User: A tyrosine lying near a run of leucines marks this mostly helical site on kinesin light chain from Nostocales. I have a nanobody against it, numbered sequentially like the target.

Target: MREIIAQLTQLNLQVVELAGKGNLQQAIIVAQQAVNIRINQQLTEHPAYCDSLNNLAELYRMQGHYLLAQPLQHLRLL

Starting nanobody: DVQLQASGGGSVQAGGSLRLSCVASQNIASFGLMGWYRQVPGSQRERVALILPGLINIAGSVEGRFTISRDNAKNSIYLQMNNLKPEDSAVYYCRAVRSRSYWGQGTQVTVSS

Modelled complex:
């Protein structure tokens, strides 16, 4: 459990770094990876997971993919 | 309130195929997550396949055999199940998540040897 949360934290940091360098496509891949990990681990309410969903939505918005971003804004997996 | 109706289950021999459907009573475009779970008596529901904006997640036990799709115009998601095995026998439930989680009533899949 704690190793997975640390992994999610590291992936979220990578997203910020890649986006800051303008590597949006690679940043999306890493953000999707982070969301996949939460799904596979059945995590619910953790700040690192919320960051993953927010990061993915923001990256979609930055690419102009607003219809992909909108449903992610307030998503909570139960 | 959102209602989900699952259908398409039945009995099939191992190696066969089935296609499950889940119809929502409201527009599904706003759901950030939809998908399928399954449950055998005495066990917890397990994830089978999920669809999110730009992302599909398939459980390892069914990867390569099951696929999920979404049709917003029909307010439906589908689970195509190929190369079915007896261990796939379960009640299959659809789920949709927006402000809360919504569940369908389930449809039985029975795979015989």
């Amino acid at each position: 459990m704690r190793e997975i949360i640390a992994q999610l934290t590291q992936l979220n940091l990578q997203v910020v770094e890649l986006a800051g360098k303008g590597n949006l496509q690679q940043a999306i891949i890493v953000a999707q990876q982070a969301v996949n990990i939460r799904i596979n681990q059945q995590l619910t309410e953790h700040p690192a997971y919320c960051d993953s969903l927010n990061n993915l939505a923001e990256l979609y918005r930055m690419q102009g993919h607003y219809l992909l971003a909108q449903p992610l804004q307030h998503l909570r997996l139960l | 309130d959102v209602q989900l109706q699952a259908s398409g289950g039945g009995s099939v021999q191992a190696g066969g195929s089935l296609r499950l459907s889940c119809v929502a009573s409201q527009n599904i475009a706003s759901f950030g997550l939809m998908g399928w779970y399954r449950q055998v008596p005495g066990s917890q529901r397990e994830r089978v396949a999920l669809i999110l904006p730009g992302l599909i997640n398939i459980a390892g036990s069914v990867e390569g055999r099951f696929t999920i799709s979404r049709d917003n115009a029909k307010n439906s998601i589908y689970l195509q199940m190929n190369n079915l095995k007896p261990e796939d026998s379960a009640v299959y439930y659809c789920r949709a998540v927006r402000s809360r989680s919504y569940w369908g009533q389930g449809t039985q899949v029975t795979v015989s040897s």

How do they meet?

Expert: The nanobody's CDR2 lies against target residues from Gln32 to Leu72, including that tyrosine, Tyr60, while CDR1 and CDR3 reach the target's C-terminal end. All structures and binding effects here are predictions, since none of these binders has been made or tested.

User: What does Ala29Lys do in CDR1?

Expert: It scores far below the starting design. Ala29 only grazes target Pro71, and the mutant has no reliable pose. So faint a contact leaves the drop unexplained.

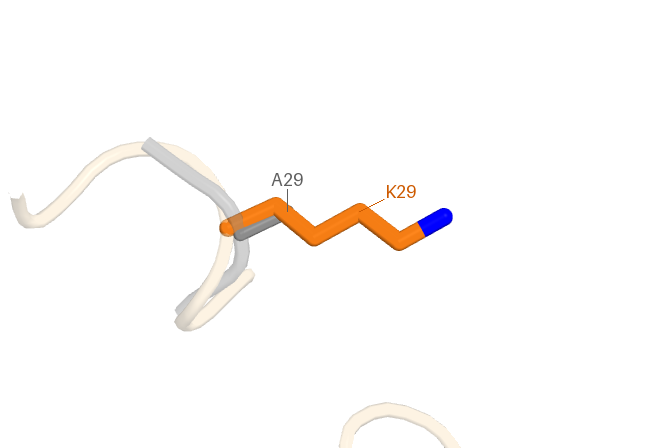
Ala29Lys overlaid on the earlier pose, with the old side chain gray, the new one orange and no target residue (blue in these close-ups) near enough to draw. Throughout, dashed lines are the polar contacts of just the one model drawn; the text goes by what most predictions agree on, which may be fewer bonds.

User: And Pro53Gly in CDR2?

Expert: It is computed to be highly unfavorable. Pro53 nestles against target Leu68, Pro71 and Leu72, and its backbone hydrogen-bonds to Tyr60. Glycine yields no dependable pose, probably because it removes the nonpolar ring and loosens the loop.

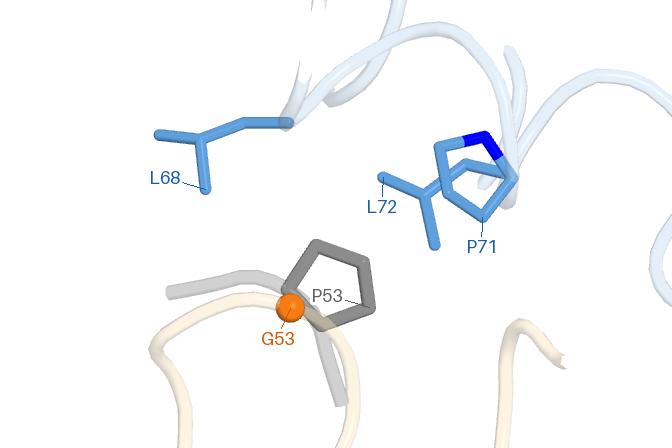
Pro53Gly overlaid on the earlier pose, beside target Leu68, Pro71 and Leu72.

User: How does Leu33Ile/Arg95Ser fare?

Expert: It underperforms the start in silico. In CDR1, Leu33 rests on target Leu75 and Leu77; in CDR3, Arg95 hydrogen-bonds to the backbone of target Leu78. The mutant's placement is uncertain, and either change could be responsible.

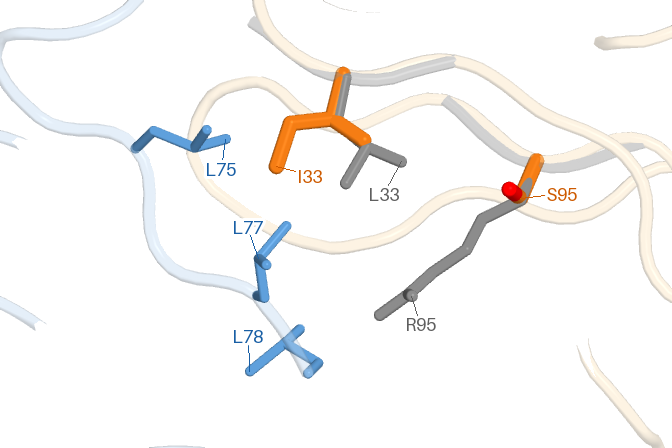
Leu33Ile/Arg95Ser overlaid on the earlier pose, near target Leu75, Leu77 and Leu78.

User: What about Leu55Asn/Arg95Leu?

Expert: The pair is far inferior by the score, with no trustworthy pose. Asparagine makes CDR2's contact with target Gln32 more polar, while leucine's side chain cannot reproduce Arg95's hydrogen bond. Their effects cannot be separated.

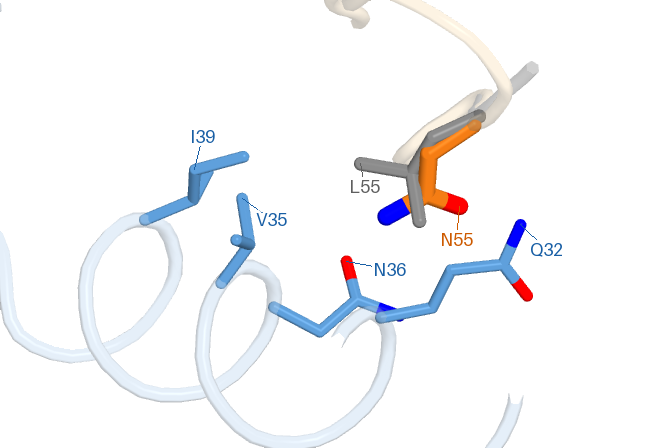
Leu55Asn overlaid on the earlier pose, with target Gln32, Val35, Asn36 and Ile39.

User: Pro53Ser?

Expert: It is predicted to impair binding severely, and no clear pose emerges. Like glycine, serine lacks proline's rigid ring, and its hydroxyl seems ill suited to the target's leucines.

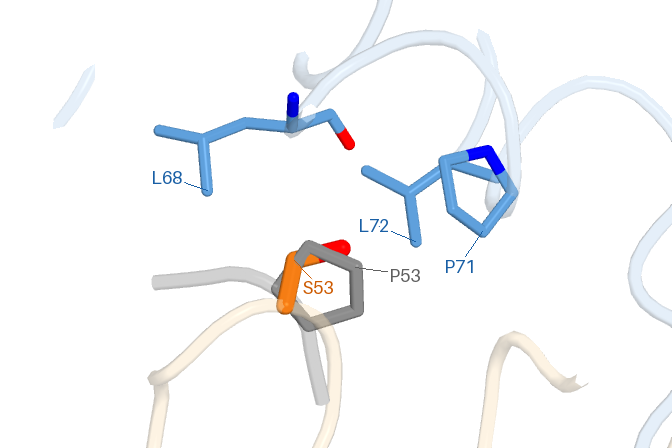
Pro53Ser overlaid on the earlier pose, beside target Leu68, Pro71 and Leu72.

User: What happens with Ser99Arg in CDR3?

Expert: It scores above the start and becomes the best design so far. Ser99 has no consistent partner, whereas arginine lies against target His74, presumably thanks to its longer reach. The change is kept, although binder Leu52 loses contact with target Ile39.

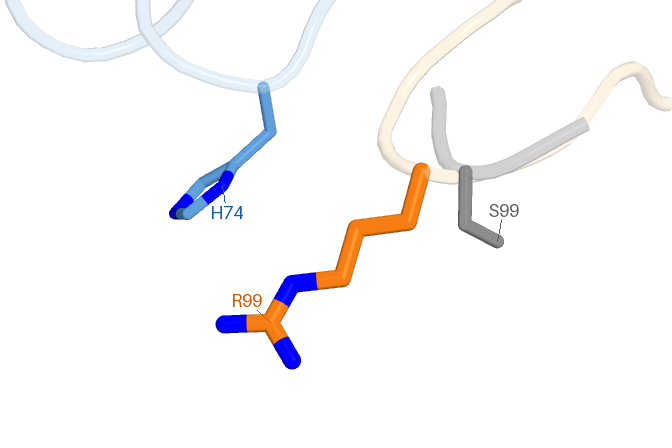
Ser99Arg with target His74.

User: And Arg99Phe from there?

Expert: It falls far below the best design so far by the score. Arginine's contact with target His74 gives way to an unresolved pose, suggesting that a stiff aromatic ring cannot stand in for a flexible, charged chain here.

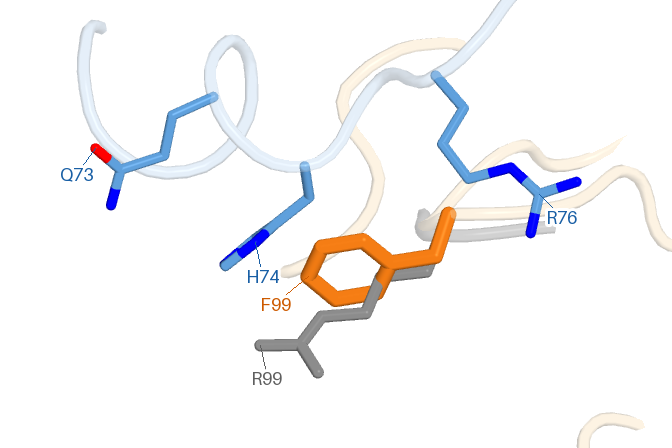
Arg99Phe near target Gln73, His74 and Arg76.

User: What does Leu50His/Leu55Lys do in CDR2?

Expert: It underperforms badly in silico and has no reliable pose. In the best design so far, these leucines cover target Ile39 and Val35, respectively. Polar replacements plausibly suit those greasy surfaces poorly, though neither is assessed alone.

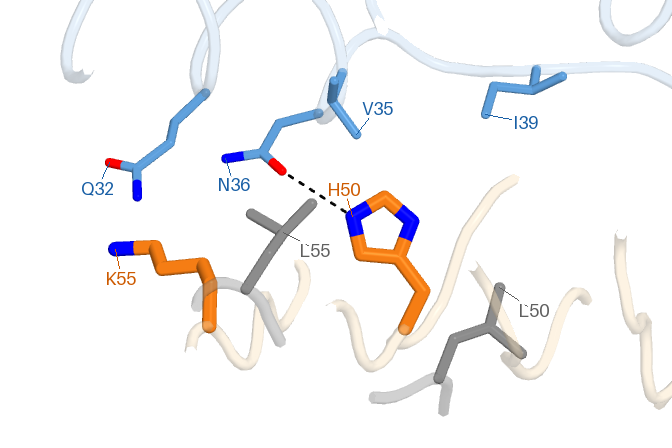
Leu50His/Leu55Lys with target Gln32, Val35, Asn36 and Ile39.

User: How about Gly54Ala, in the same loop?

Expert: It is computed to be strongly unfavorable. The backbone of Gly54 hydrogen-bonds to target Gln32, and alanine leaves the pose undetermined. Even a methyl group may crowd the site or disfavor a turn that glycine adopts easily.

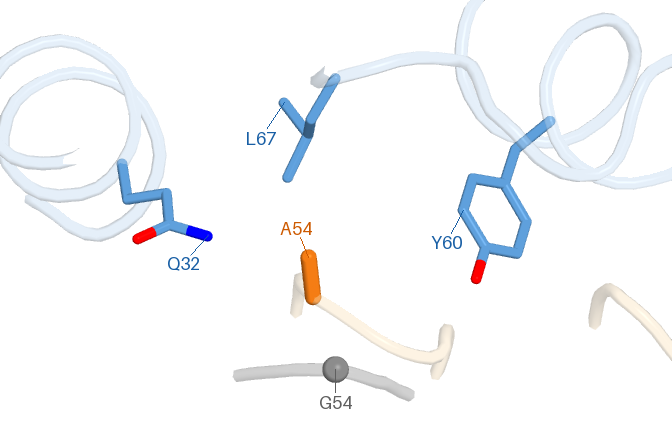
Gly54Ala near target Gln32, Tyr60 and Leu67.

User: Gly54Ser/Arg95Ile?

Expert: This mutant scores far below the best design so far, without a credible pose. Arg95 now merely brushes target Leu77. Disturbing Gly54's bond to target Gln32 would fit the alanine result, but isoleucine may contribute too.

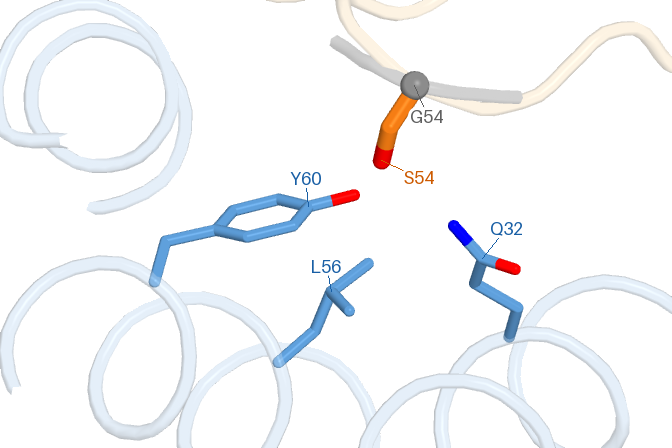
Gly54Ser overlaid on the earlier pose, near target Gln32, Leu56 and Tyr60.

User: And Leu50Val/Gly54Phe?

Expert: The combination is predicted to impair binding greatly, and its placement is unclear. Valine shortens the side chain touching target Ile39, while phenylalanine adds bulk where glycine meets target Gln32. Either could matter.

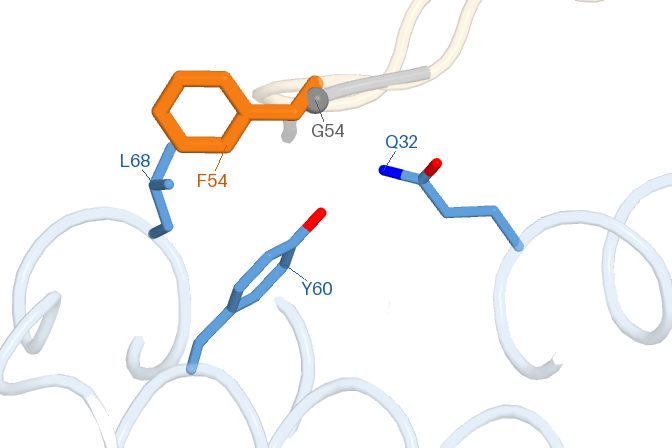
Gly54Phe overlaid on the earlier pose, near target Gln32, Tyr60 and Leu68.

User: How does Phe31Tyr/Pro53Phe compare?

Expert: By the score it is far inferior, with no settled pose. CDR1's Phe31 only skims target Pro71, whereas Pro53 sits snugly against it. Losing proline's compact shape is the likelier cause, though this pair cannot prove it.

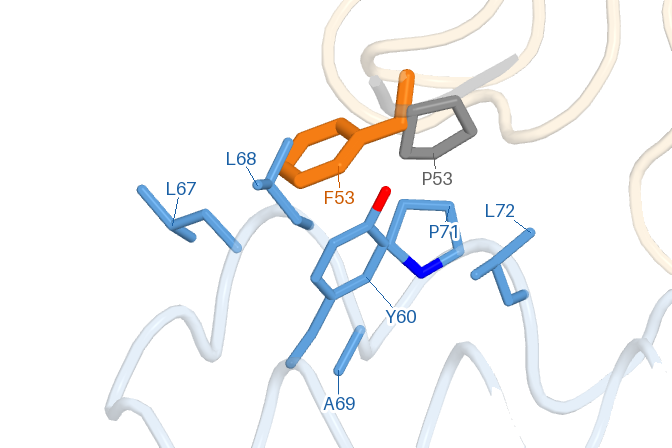
Pro53Phe overlaid on the earlier pose, among target Tyr60, Leu68, Pro71 and Leu72.

User: What about Leu33Glu?

Expert: It outperforms the best design so far in silico and is carried forward. Glutamate keeps leucine's contact with target Leu75 and adds a hydrogen bond to Tyr49. Its carbon stem apparently serves the nonpolar neighbor while its carboxylate finds the hydroxyl. In CDR3, Arg98 also settles against target His74, and Arg99 forms a backbone-to-backbone hydrogen bond with that histidine.

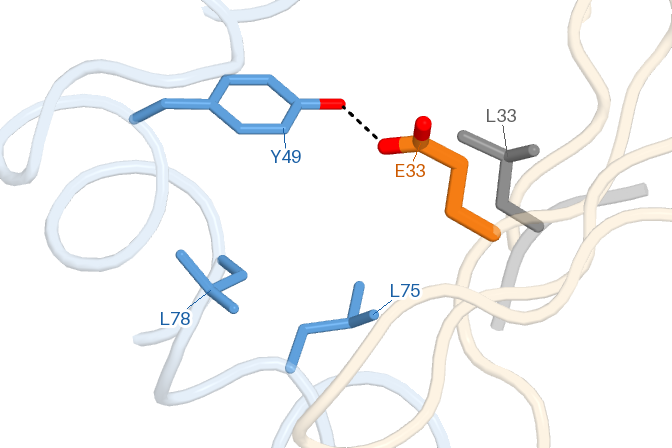
Leu33Glu with target Tyr49, Leu75 and Leu78.

User: And Leu55Ile/Ile58Tyr in CDR2?

Expert: The pair is predicted to improve binding, and both changes stay. Leu55 touches target Gln32, Val35 and Asn36; isoleucine keeps the first two and trades Asn36 for Leu56. Ile58 has no regular partner, and tyrosine just grazes target Asn40. Better nonpolar packing at position 55 is plausible, but the credit cannot be divided.

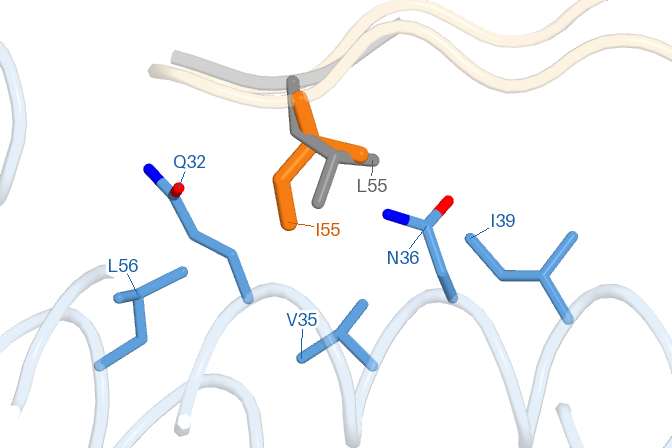
Leu55Ile with target Gln32, Val35, Asn36, Ile39 and Leu56.

User: What does Glu33Ile/Arg99Ser do?

Expert: It scores far below the best design so far. Isoleucine still meets target Leu75 but loses the bond to Tyr49. Arg99, by now only brushing target His74 and Leu78, becomes a serine that brushes His74 and Arg76. Binder Leu52 also leaves target Leu53, and binder Val97 leaves target Leu75. Both changes remove residues that helped earlier, so both may count.

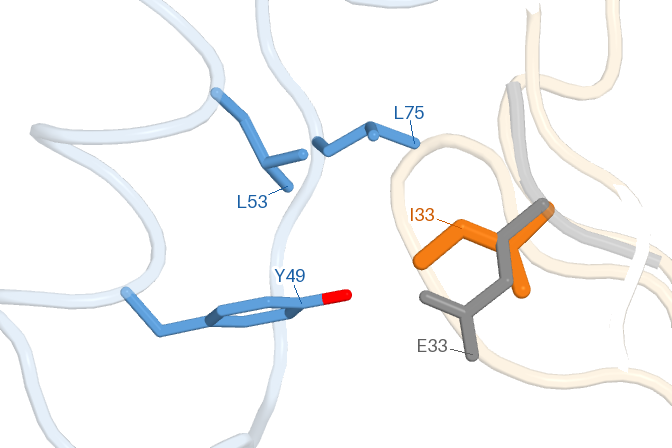
Glu33Ile with target Tyr49, Leu53 and Leu75.

User: How does Asn57Arg fare in CDR2?

Expert: It is computed to be very unfavorable. Asn57 hydrogen-bonds to target Asn36 and Asn40 while leaning on Ile39. Arginine gives no firm pose, perhaps because it is too long and, unlike an amide, its side chain cannot accept hydrogen bonds.

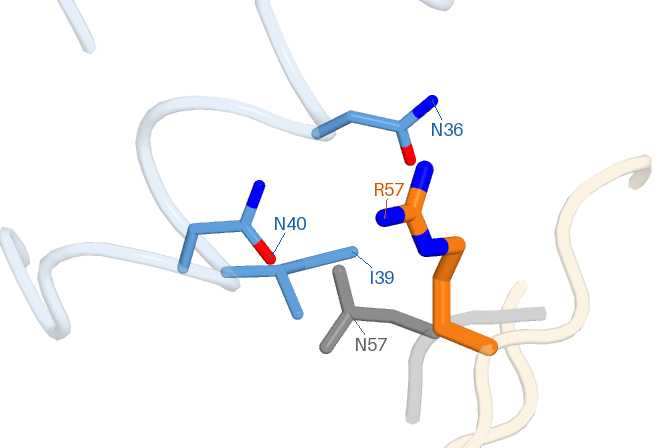
Asn57Arg with target Asn36, Ile39 and Asn40.

User: And Gly32Lys/Tyr58His?

Expert: It underperforms the best design so far in silico. CDR1's Gly32 lightly touches target Pro71, Leu72 and Leu75, whereas lysine presses against Leu53 and Leu72. Histidine loses tyrosine's faint contact with target Asn40. Framework Arg47 gains a hydrogen bond to that asparagine, but binder Val97 loses target Leu75. A charge among leucines may be costly, though neither change is isolated.

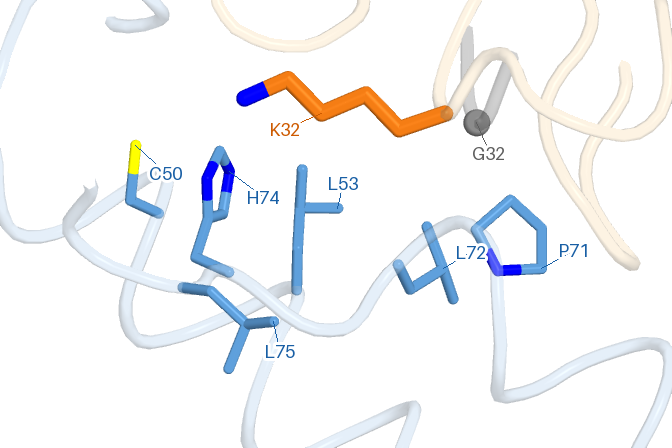
Gly32Lys near target Leu53, Pro71, Leu72 and Leu75.

User: Which design is best overall?

Expert: The one carrying Leu33Glu/Leu55Ile/Ile58Tyr/Ser99Arg, which scores far above the start and has a confidently predicted interface.

Its sequence: DVQLQASGGGSVQAGGSLRLSCVASQNIASFGEMGWYRQVPGSQRERVALILPGIINYAGSVEGRFTISRDNAKNSIYLQMNNLKPEDSAVYYCRAVRRRSYWGQGTQVTVSS

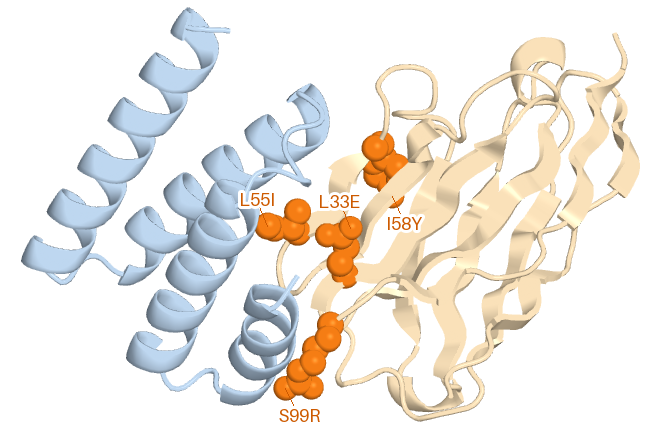
The final complex, target pale blue and nanobody pale orange, with side chains that differ from the start as orange spheres.

User: So what does this target want from a binder?

Expert: The predictions favor a CDR2 that keeps Pro53 against target Leu68, Pro71 and Leu72, with its backbone bonded to Tyr60. Gly54 holds target Gln32 through its backbone, and Asn57's short amide suits target Asn36 and Asn40. Around them, nonpolar side chains fit the helices: binder Leu50 on Ile39, which framework Arg47 also touches, binder Leu52 on Leu53, and binder Ile55 on Val35 and Leu56.

In the other loops, they favor Glu33 spanning target Tyr49 and Leu75, Val97 on target Leu75, and Arg98 on target His74. Arginine is preferred at binder position 99, although its own contact ends up faint.

They argue against replacing the binder's Pro53 or Gly54, and against lysine at 29, arginine at 57 or phenylalanine at 99. Polar residues at 50 and 55, lysine at 32 and replacements for Arg95 also look risky, but that evidence comes only from paired changes.